# Side-chain swaps in a minibinder against a Micromonospora DUF1249 protein

A lone tryptophan sits in a helix at the binding site of this target, a DUF1249 domain-containing protein from Micromonospora. Nonpolar and charged side chains surround it, and proline-rich loops lie beyond.

Target sequence: MRNLGSSIEFREQPWPAIAARLHGVLDDSATYEPVLDIVDSVIAFEAEALLAGTTSMFDLVVTPKPITPPPVDVVVVRSLYGRITIEHISHTGRNDRIERPAQEGVALFWRFMIEKFVHPTPTGAPPDQEIP

Starting 90-residue binder: MSKEVMVVVRRVFELMQLYRQARAGGDEDDEEAIEEIIFRLEKIIARIEKLIEKLKKSGDEEDEEDIVFLNEILGILREALEELKEEMKR

The two are predicted to dock like this:
């Protein structure tokens, strides 16, 4: 019997360990520097107790604490080609993705986290009751 | 980003955790918990408004990005507050 498929749980890492891994990455660290800036902001904001983090390859994966059993709502942070991409992957079917220049990454991350988790519908004007 | 802004962002996120717990854990209409969240939203909105005014009066160029960011956060919070107040009317 193998533990394959969808049984993979969110296995958090300490935020300083995530920072160390991104800092020590083999290629040029400039590629992942915007992601590292976001990790450093979690530590600087003293938010380690509020957010759980891990890495997938060199993407940052974040979920608010407490961590739920799978499937887990996550935010994925990726840096590529001088841009930062932040994507919310929700088990309730509302996924959002935004991409901005990498230098905007920290402010974008915190705005995105607040927008997604401050109220049940983070978009401003829900188009409910509009049935064709 | 200034230390005052960092504290505010953290407090907003802590409020979000309380809201998630209230919504995810219960099957009842928890009006008292929602009223508490509305109360805390109103307080933190007022604190952000005062912080924006303080930063504007200081005149520091470095504070301009914080003001833009805080206004974005304020818009999100005001919309969330409006939605919660509409829920309480039902």
């Amino acid at each position: 019997m193998r533990n394959l498929g969808s049984s993979i749980e969110f296995r958090e890492q300490p935020w300083p360990a995530i920072a160390a891994r991104l800092h020590g990455v083999l290629d040029d660290s400039a590629t992942y520097e915007p992601v590292l800036d976001i990790v450093d902001s979690v530590i600087a904001f003293e938010a380690e107790a509020l957010l759980a983090g891990t890495t997938s390859m060199f993407d940052l994966v974040v979920t608010p604490k407490p961590i739920t059993p799978p499937p887990v709502d996550v935010v994925v942070v990726r840096s590529l080609y001088g841009r930062i991409t932040i994507e919310h992957i929700s088990h309730t079917g509302r996924n959002d993705r935004i991409e901005r220049p990498a230098q905007e990454g920290v402010a974008l991350f915190w705005r995105f986290m607040i927008e997604k988790f401050v109220h049940p519908t983070p978009t401003g004007a829900p188009p409910d009751q509009e049935i064709p | 980003m200034s230390k005052e802004v960092m504290v505010v962002v953290r407090r907003v996120f802590e409020l979000m955790q309380l809201y998630r717990q209230a919504r995810a854990g219960g099957d009842e209409d928890d009006e008292e918990a929602i009223e508490e969240i509305i109360f805390r939203l109103e307080k933190i909105i007022a604190r952000i408004e005062k912080l924006i005014e303080k930063l504007k009066k200081s005149g520091d160029e470095e504070d301009e990005e914080d003001i833009v960011f805080l206004n974005e956060i304020l818009g999100i919070l005001r919309e969330a507050l409006e939605e919660l107040k509409e829920e309480m009317k039902r």

Initially, binder helix 1 lay across target residues including Phe45, Leu50 and Trp110, while helix 3 followed the target from Ala107 to His119. In each round, a script made swaps in the parent sequence, meaning the best design up to that point. All structures and changes in binding were computed, and none was measured.

## Round 1: E72K

The E72K swap lowered binding to the target, per the model. In binder helix 3, Glu72 had formed a salt bridge with target Arg111, whereas lysine paired with target Glu115. The new pairing apparently did not make up for the old one, although several nonpolar contacts also shifted.

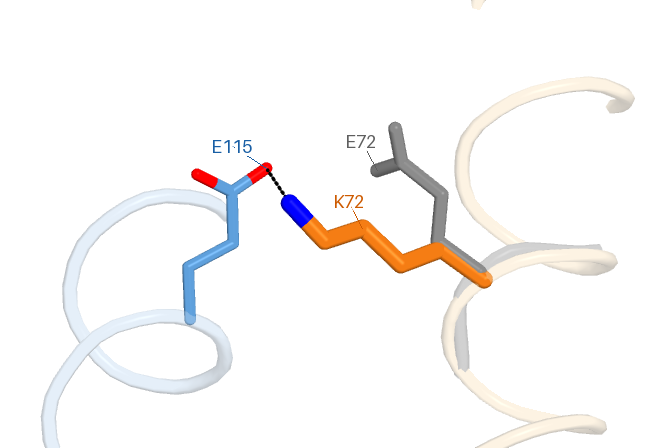
E72K near target Glu115, with the old binder overlaid on the new pose (old side chain gray, new one orange, target residues blue). The close-ups each come from a single predicted structure, whose polar contacts are dashed; the text goes by what most predictions agree on, which may be fewer bonds.

## Round 2: F69G

In silico, the F69G variant's affinity fell far below that of the parent sequence. The helix 3 phenylalanine had rested against target Ala107 and Arg111, and without it the binder could not be placed reliably. Glycine probably both emptied that space and loosened the helix.

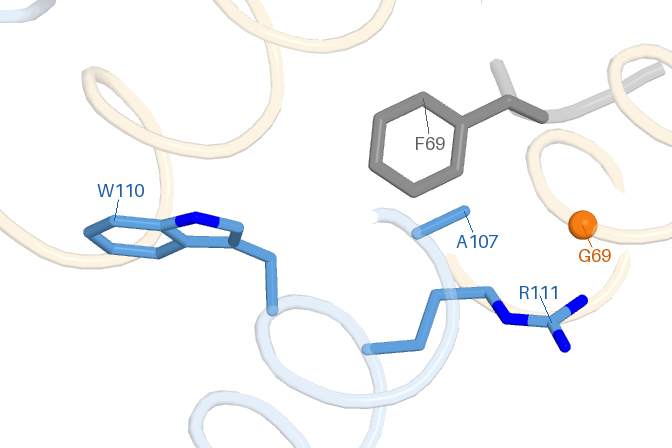
F69G with target Ala107, Trp110 and Arg111.

## Round 3: F13I and E72Y

With F13I and E72Y, the binder was expected to bind less tightly. Phe13, in binder helix 1, had reached target Leu50, Leu51, Pro64 and Met113, while the smaller isoleucine met Leu50 and Trp110. Binder Tyr72 still touched target Arg111 but could not form the salt bridge. Either loss could have contributed.

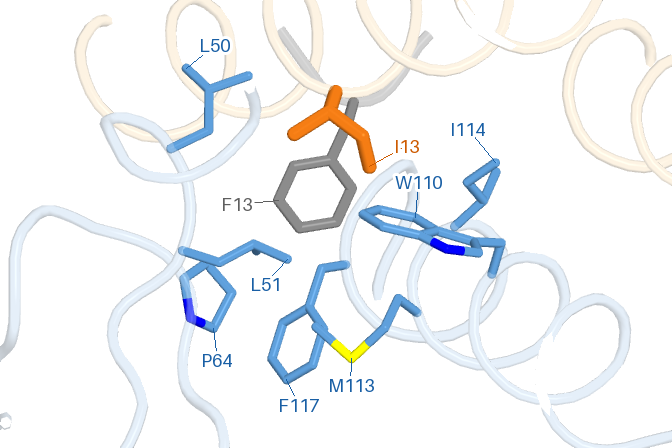
F13I among target Leu50, Leu51, Pro64, Trp110 and Met113.

## Round 4: G25R and F69W

Swapping in G25R and F69W raised predicted binding, and both entered the parent sequence. Binder Trp69 retained the contacts with target Ala107 and Arg111, added Trp110 and Ile114, and hydrogen-bonded to the Ala107 backbone. Tryptophan's broader ring and NH donor offered the likeliest explanation, since binder position 25 had no stable target contact before or after. Neither swap was tested alone, however.

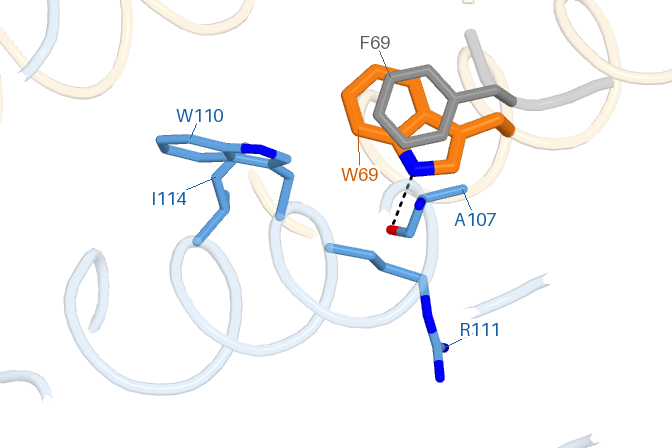
F69W with target Ala107, Trp110, Arg111 and Ile114.

## Round 5: M1R, F13M and R20H

The computed affinity of the M1R, F13M and R20H variant declined relative to the parent sequence. At the binder's N terminus, Arg1 gave up contacts with target Phe45, Val106 and Ala107. Binder Met13 no longer reached target Met113 or Ile114, and binder His20 only grazed target Pro64, where arginine had rested. Packing thinned at all three positions, so no single cause stood out.

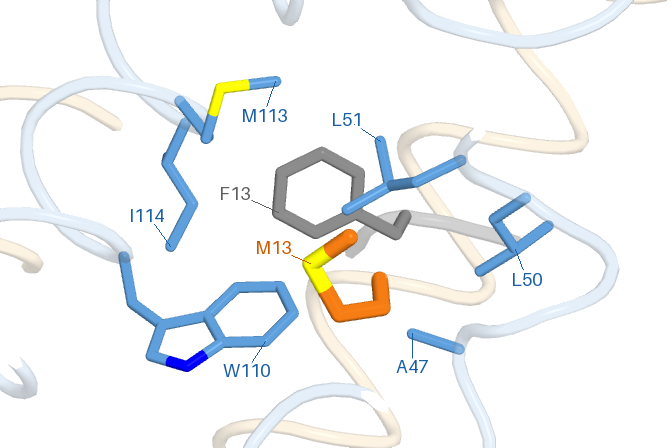
F13M among target Leu50, Leu51, Trp110, Met113 and Ile114.

## Round 6: M16F, Q21H and I76W

With M16F, Q21H and I76W, much weaker binding was expected. Binder Met16 had contacted target Phe117 and Val118, while binder Gln21 and Ile76 had met target Pro66 and Glu115, respectively. No dependable arrangement emerged for the variant. The new rings may have crowded a closely fitted interface.

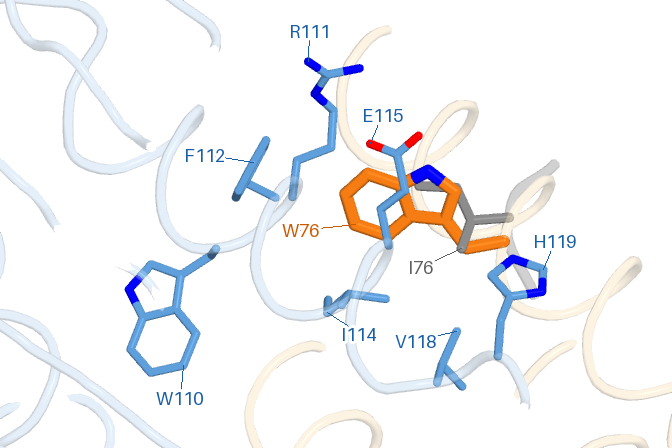
I76W, overlaid on the earlier design's pose, near target Arg111, Ile114, Glu115 and Val118.

## Round 7: M6A, W69F and I73L

Combining M6A, W69F and I73L cut modelled binding sharply. Binder Phe69 touched only target Arg111, without tryptophan's hydrogen bond or wider packing. Binder Leu73 kept target Ile114 but lost Arg111, and binder Ala6 still met target Phe45. The result fitted a role for tryptophan at 69, though the other swaps may have shared the cost.

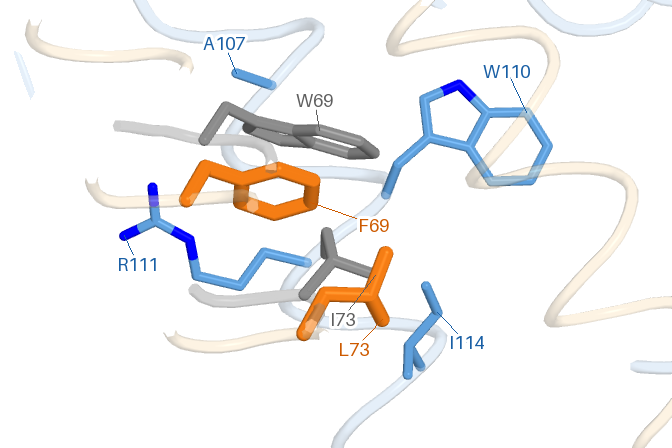
W69F and I73L with target Ala107, Trp110, Arg111 and Ile114.

## Round 8: I76R

In silico, I76R alone caused a large decline in affinity. Ile76, midway along binder helix 3, had lain against target Glu115. Although arginine could in principle pair with that glutamate, no reliable complex was obtained. The position seemed to suit compact packing against the glutamate's carbon chain better than a long, charged group.

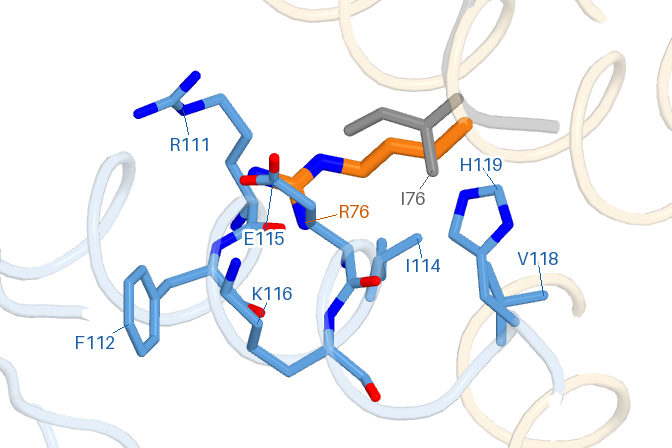
I76R, overlaid on the earlier design's pose, near target Ile114, Glu115, Val118 and His119.

## Round 9: I76N and E79F

With I76N and E79F, the binder was expected to bind far less tightly. The original helix 3 residues had contacted target Glu115 and His119, respectively, but the variant's placement was too uncertain to assign contacts. Burying a polar amide at 76 may have been costly, though an effect of the phenylalanine could not be excluded.

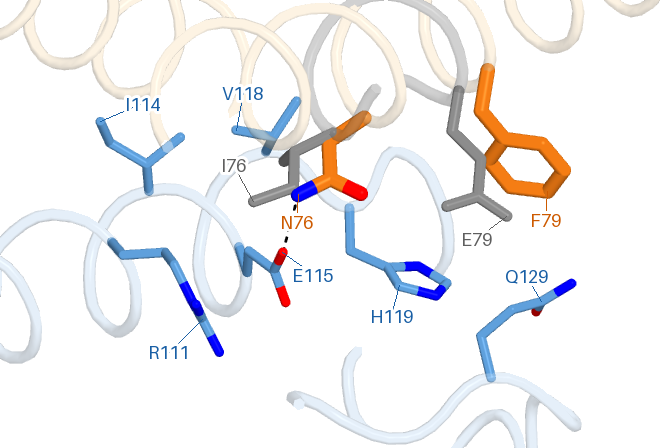
I76N and E79F near target Ile114, Glu115, Val118 and His119.

## Round 10: M6F and I76D

When M6F and I76D were tried, binding dropped steeply, per the model, and the binder had no well-defined position. Binder Met6 had leaned on target Phe45, where a rigid ring might not fit. Aspartate at binder position 76 would also put a negative charge beside target Glu115, making repulsion a plausible contributor.

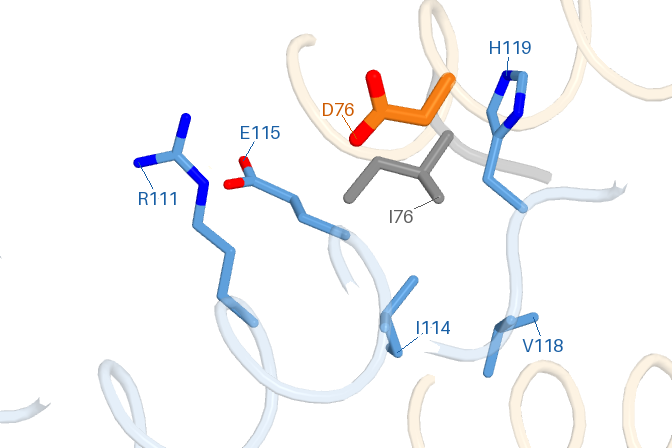
I76D near target Arg111, Ile114, Glu115 and Val118.

## Round 11: E72Q, I76L and E83Q

The E72Q, I76L and E83Q variant's computed affinity was on par with that of the parent sequence, which was retained. Binder Leu76 preserved the contact with target Glu115, as suited a similar aliphatic side chain. Binder Gln72 stayed against target Arg111 without a salt bridge, and binder Gln83 lost the hydrogen bond to target His119. Both polar interactions therefore appeared dispensable in this combination.

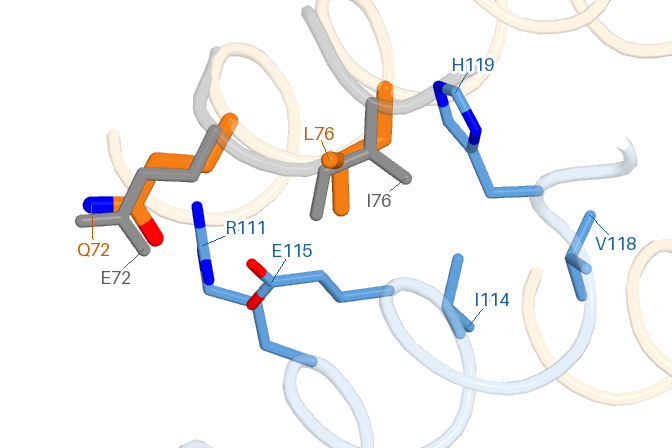
I76L and E72Q near target Arg111, Ile114 and Glu115.

## Round 12: V9I, E72I and E79Q

With V9I, E72I and E79Q, far weaker binding was predicted, and no trustworthy complex was found. Binder Val9 had fitted against target Phe45 and Trp110, perhaps leaving little room for another carbon. The other swaps altered the binder's partners for target Arg111 and His119, so the cause remained unresolved.

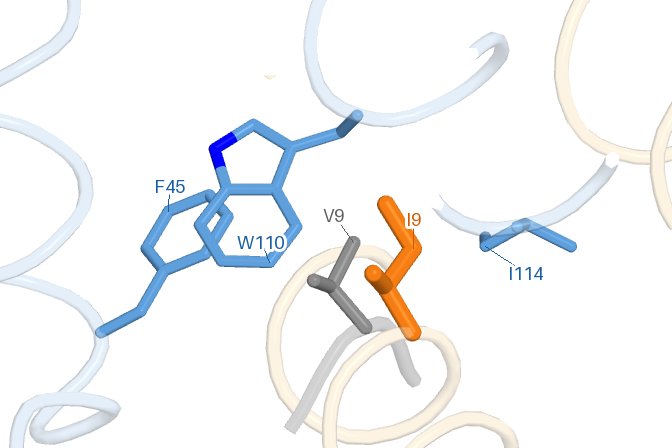
V9I with target Phe45, Trp110 and Ile114.

## Round 13: R10F

The single swap R10F greatly reduced modelled binding. Arg10, in binder helix 1, had lain along target Glu46, whereas the variant could not be positioned with confidence. A rigid, nonpolar ring was probably a poor substitute for a flexible cation beside this acidic loop residue.

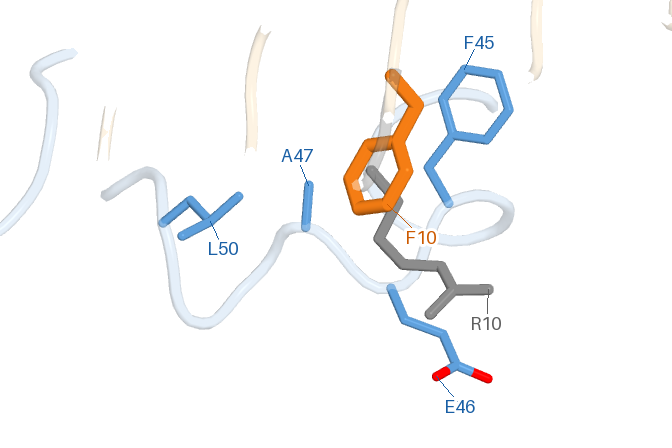
R10F with target Phe45, Glu46 and Leu50.

## Round 14: V12Y and Q17E

In silico, the V12Y and Q17E variant's affinity declined steeply, and its binding geometry was uncertain. Binder Val12 had touched target Ile114, while binder Gln17 had met target Leu50 and hydrogen-bonded to the Ala49 backbone. Tyrosine may have been too bulky, and glutamate would lack glutamine's ability to donate a hydrogen bond.

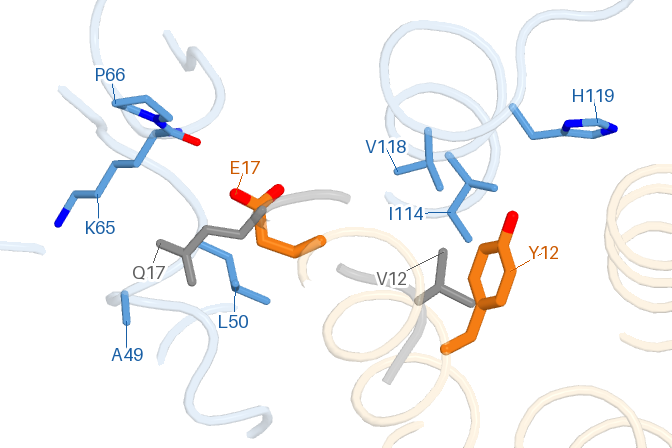
Q17E and V12Y near target Ala49, Leu50, Lys65 and Ile114.

## Round 15: R10K and E79A

With R10K and E79A, the binder was expected to bind less tightly. Binder Lys10 gained a salt bridge with target Glu46, but binder Ala79 fell short of target His119, and binder Ile73 lost target Ile114. The lost packing may have outweighed both the salt bridge and new hydrogen bonds to target Lys65 and Thr121.

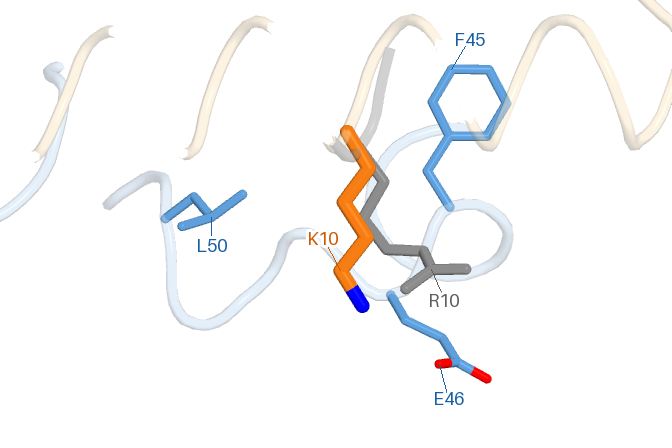
R10K with target Phe45, Glu46 and Leu50.

## Round 16: A24M

The A24M swap raised binding substantially, per the model, and joined the parent sequence. Alanine, late in binder helix 1, had made no lasting target contact, but methionine reached target Pro66. Binder Arg20 also gained a hydrogen bond to that proline's backbone, and binder Arg10 met target Phe45. The longer nonpolar side chain probably extended the interface by covering the proline ring.

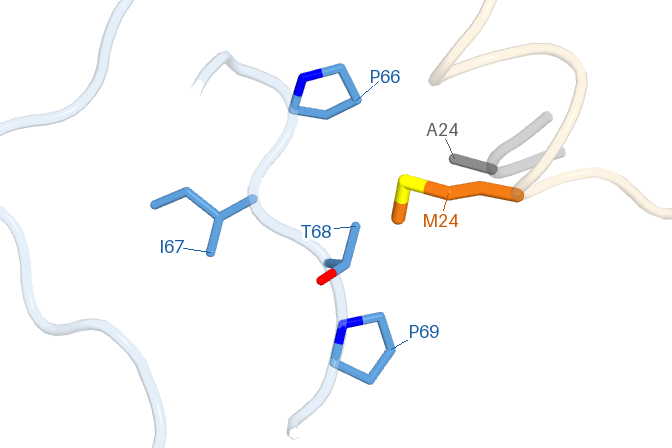
A24M beside target Pro66, Ile67, Thr68 and Pro69.

## Round 17: M16I, Q17R and E87Q

Computed affinity improved over the parent sequence with M16I, Q17R and E87Q, and all three were carried forward. Binder Ile16 kept methionine's contacts with target Pro64, Phe117 and Val118. Binder Arg17 exchanged a hydrogen bond to the target Ala49 backbone for packing against Leu50 and Pro66, while binder Gln87 retained only a glancing contact with target Pro120. Further coverage of Pro66 may have helped, but no swap was isolated.

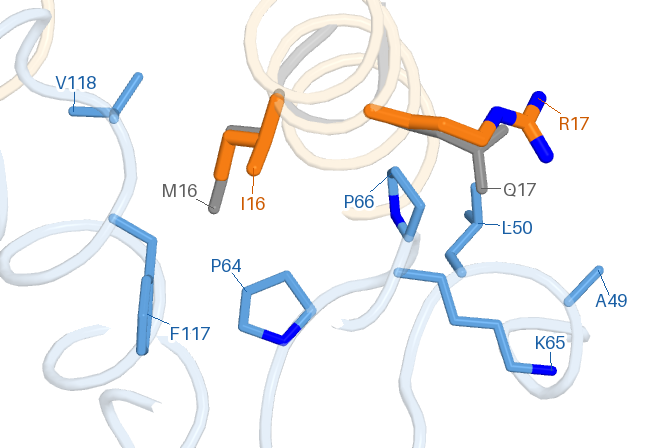
M16I and Q17R among target Leu50, Pro64, Pro66, Phe117 and Val118.

## Round 18: R23M, L77M and E79Y

With R23M, L77M and E79Y, the binder was expected to bind about as tightly, and the parent sequence stood. Binder Met23 lost a hydrogen bond to the target Pro120 backbone, and binder Ala80 lost touch with target His119. Binder Met77 and Tyr79 maintained the contacts with target Val118 and His119, respectively, which may have sufficed.

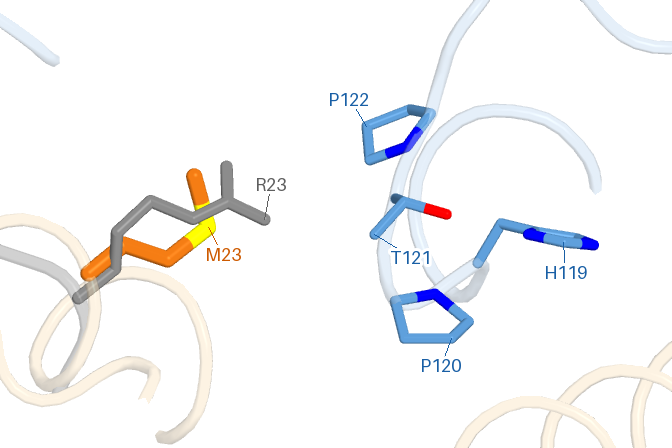
R23M near target His119, Pro120, Thr121 and Pro122.

## Round 19: I76M and L77Q

Trying I76M and L77Q produced a large drop in predicted binding. Binder Met76 reached target Glu115 and Val118, but binder Gln77 scarcely met Val118, against which leucine had packed. Binder Trp69 also lost its hydrogen bond, and binder Arg10 left target Glu46 and Leu50. A polar amide facing valine was a plausible cause, although methionine may also have shifted the fit.

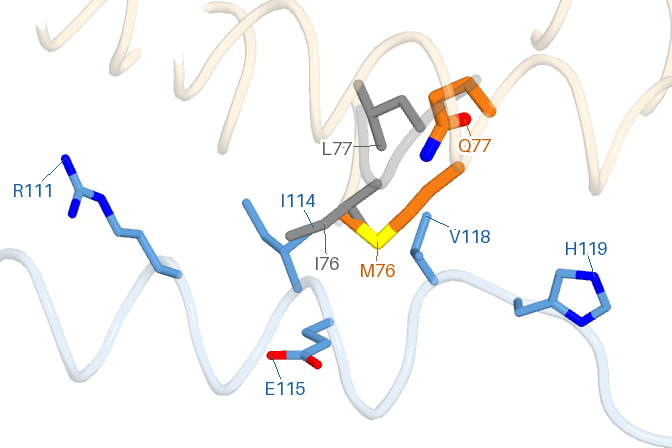
I76M and L77Q near target Ile114, Glu115, Val118 and His119.

## The resulting design

The best design came from round 17. It carried M16I, Q17R, A24M, G25R, F69W and E87Q, had a confidently modelled interface, and was predicted to bind far better than the starting binder.

Final sequence: MSKEVMVVVRRVFELIRLYRQARMRGDEDDEEAIEEIIFRLEKIIARIEKLIEKLKKSGDEEDEEDIVWLNEILGILREALEELKEQMKR

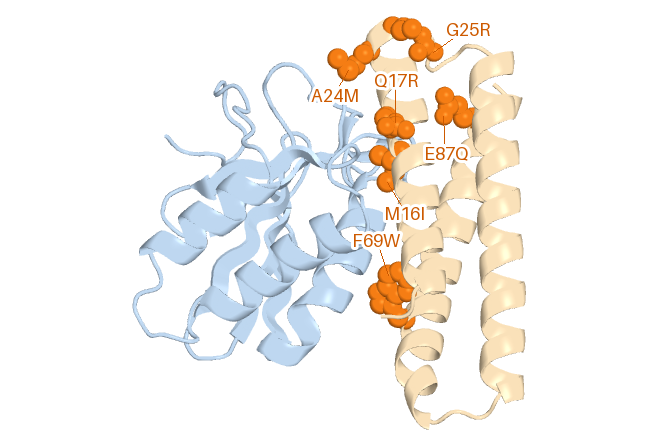
The final complex, with the target pale blue, the binder pale orange and side chains that differ from the start as orange spheres.

## What the predictions favored

On binder helix 1, the predictions favored an aromatic Phe13 against target Leu50, Leu51, Trp110, Met113 and Ile114, flanked by small valines at binder positions 9 and 12 and an aliphatic residue at 16. Arginine suited position 10, beside target Glu46. The clearest single gain came from binder Met24 reaching target Pro66, which binder Arg17 and Arg20 also contacted.

On helix 3, they favored tryptophan at 69, combining broad packing with a hydrogen bond to target Ala107. Isoleucine or leucine suited 76, against target Glu115, and leucine or methionine suited 77, against target Val118. Position 72 accepted glutamate or glutamine beside target Arg111, and 79 accepted glutamate or tyrosine beside target His119.

Single swaps argued against glycine at binder position 69, lysine at 72, arginine at 76 and phenylalanine at 10. Combined swaps suggested, less directly, avoiding polar or bulky residues at 76, a polar residue at 77, aromatic rings at 12 or 16, and loss of the ring at 13. Overall, the predictions favored well-fitted nonpolar packing, and neither variant that gained a new salt bridge was predicted to bind better.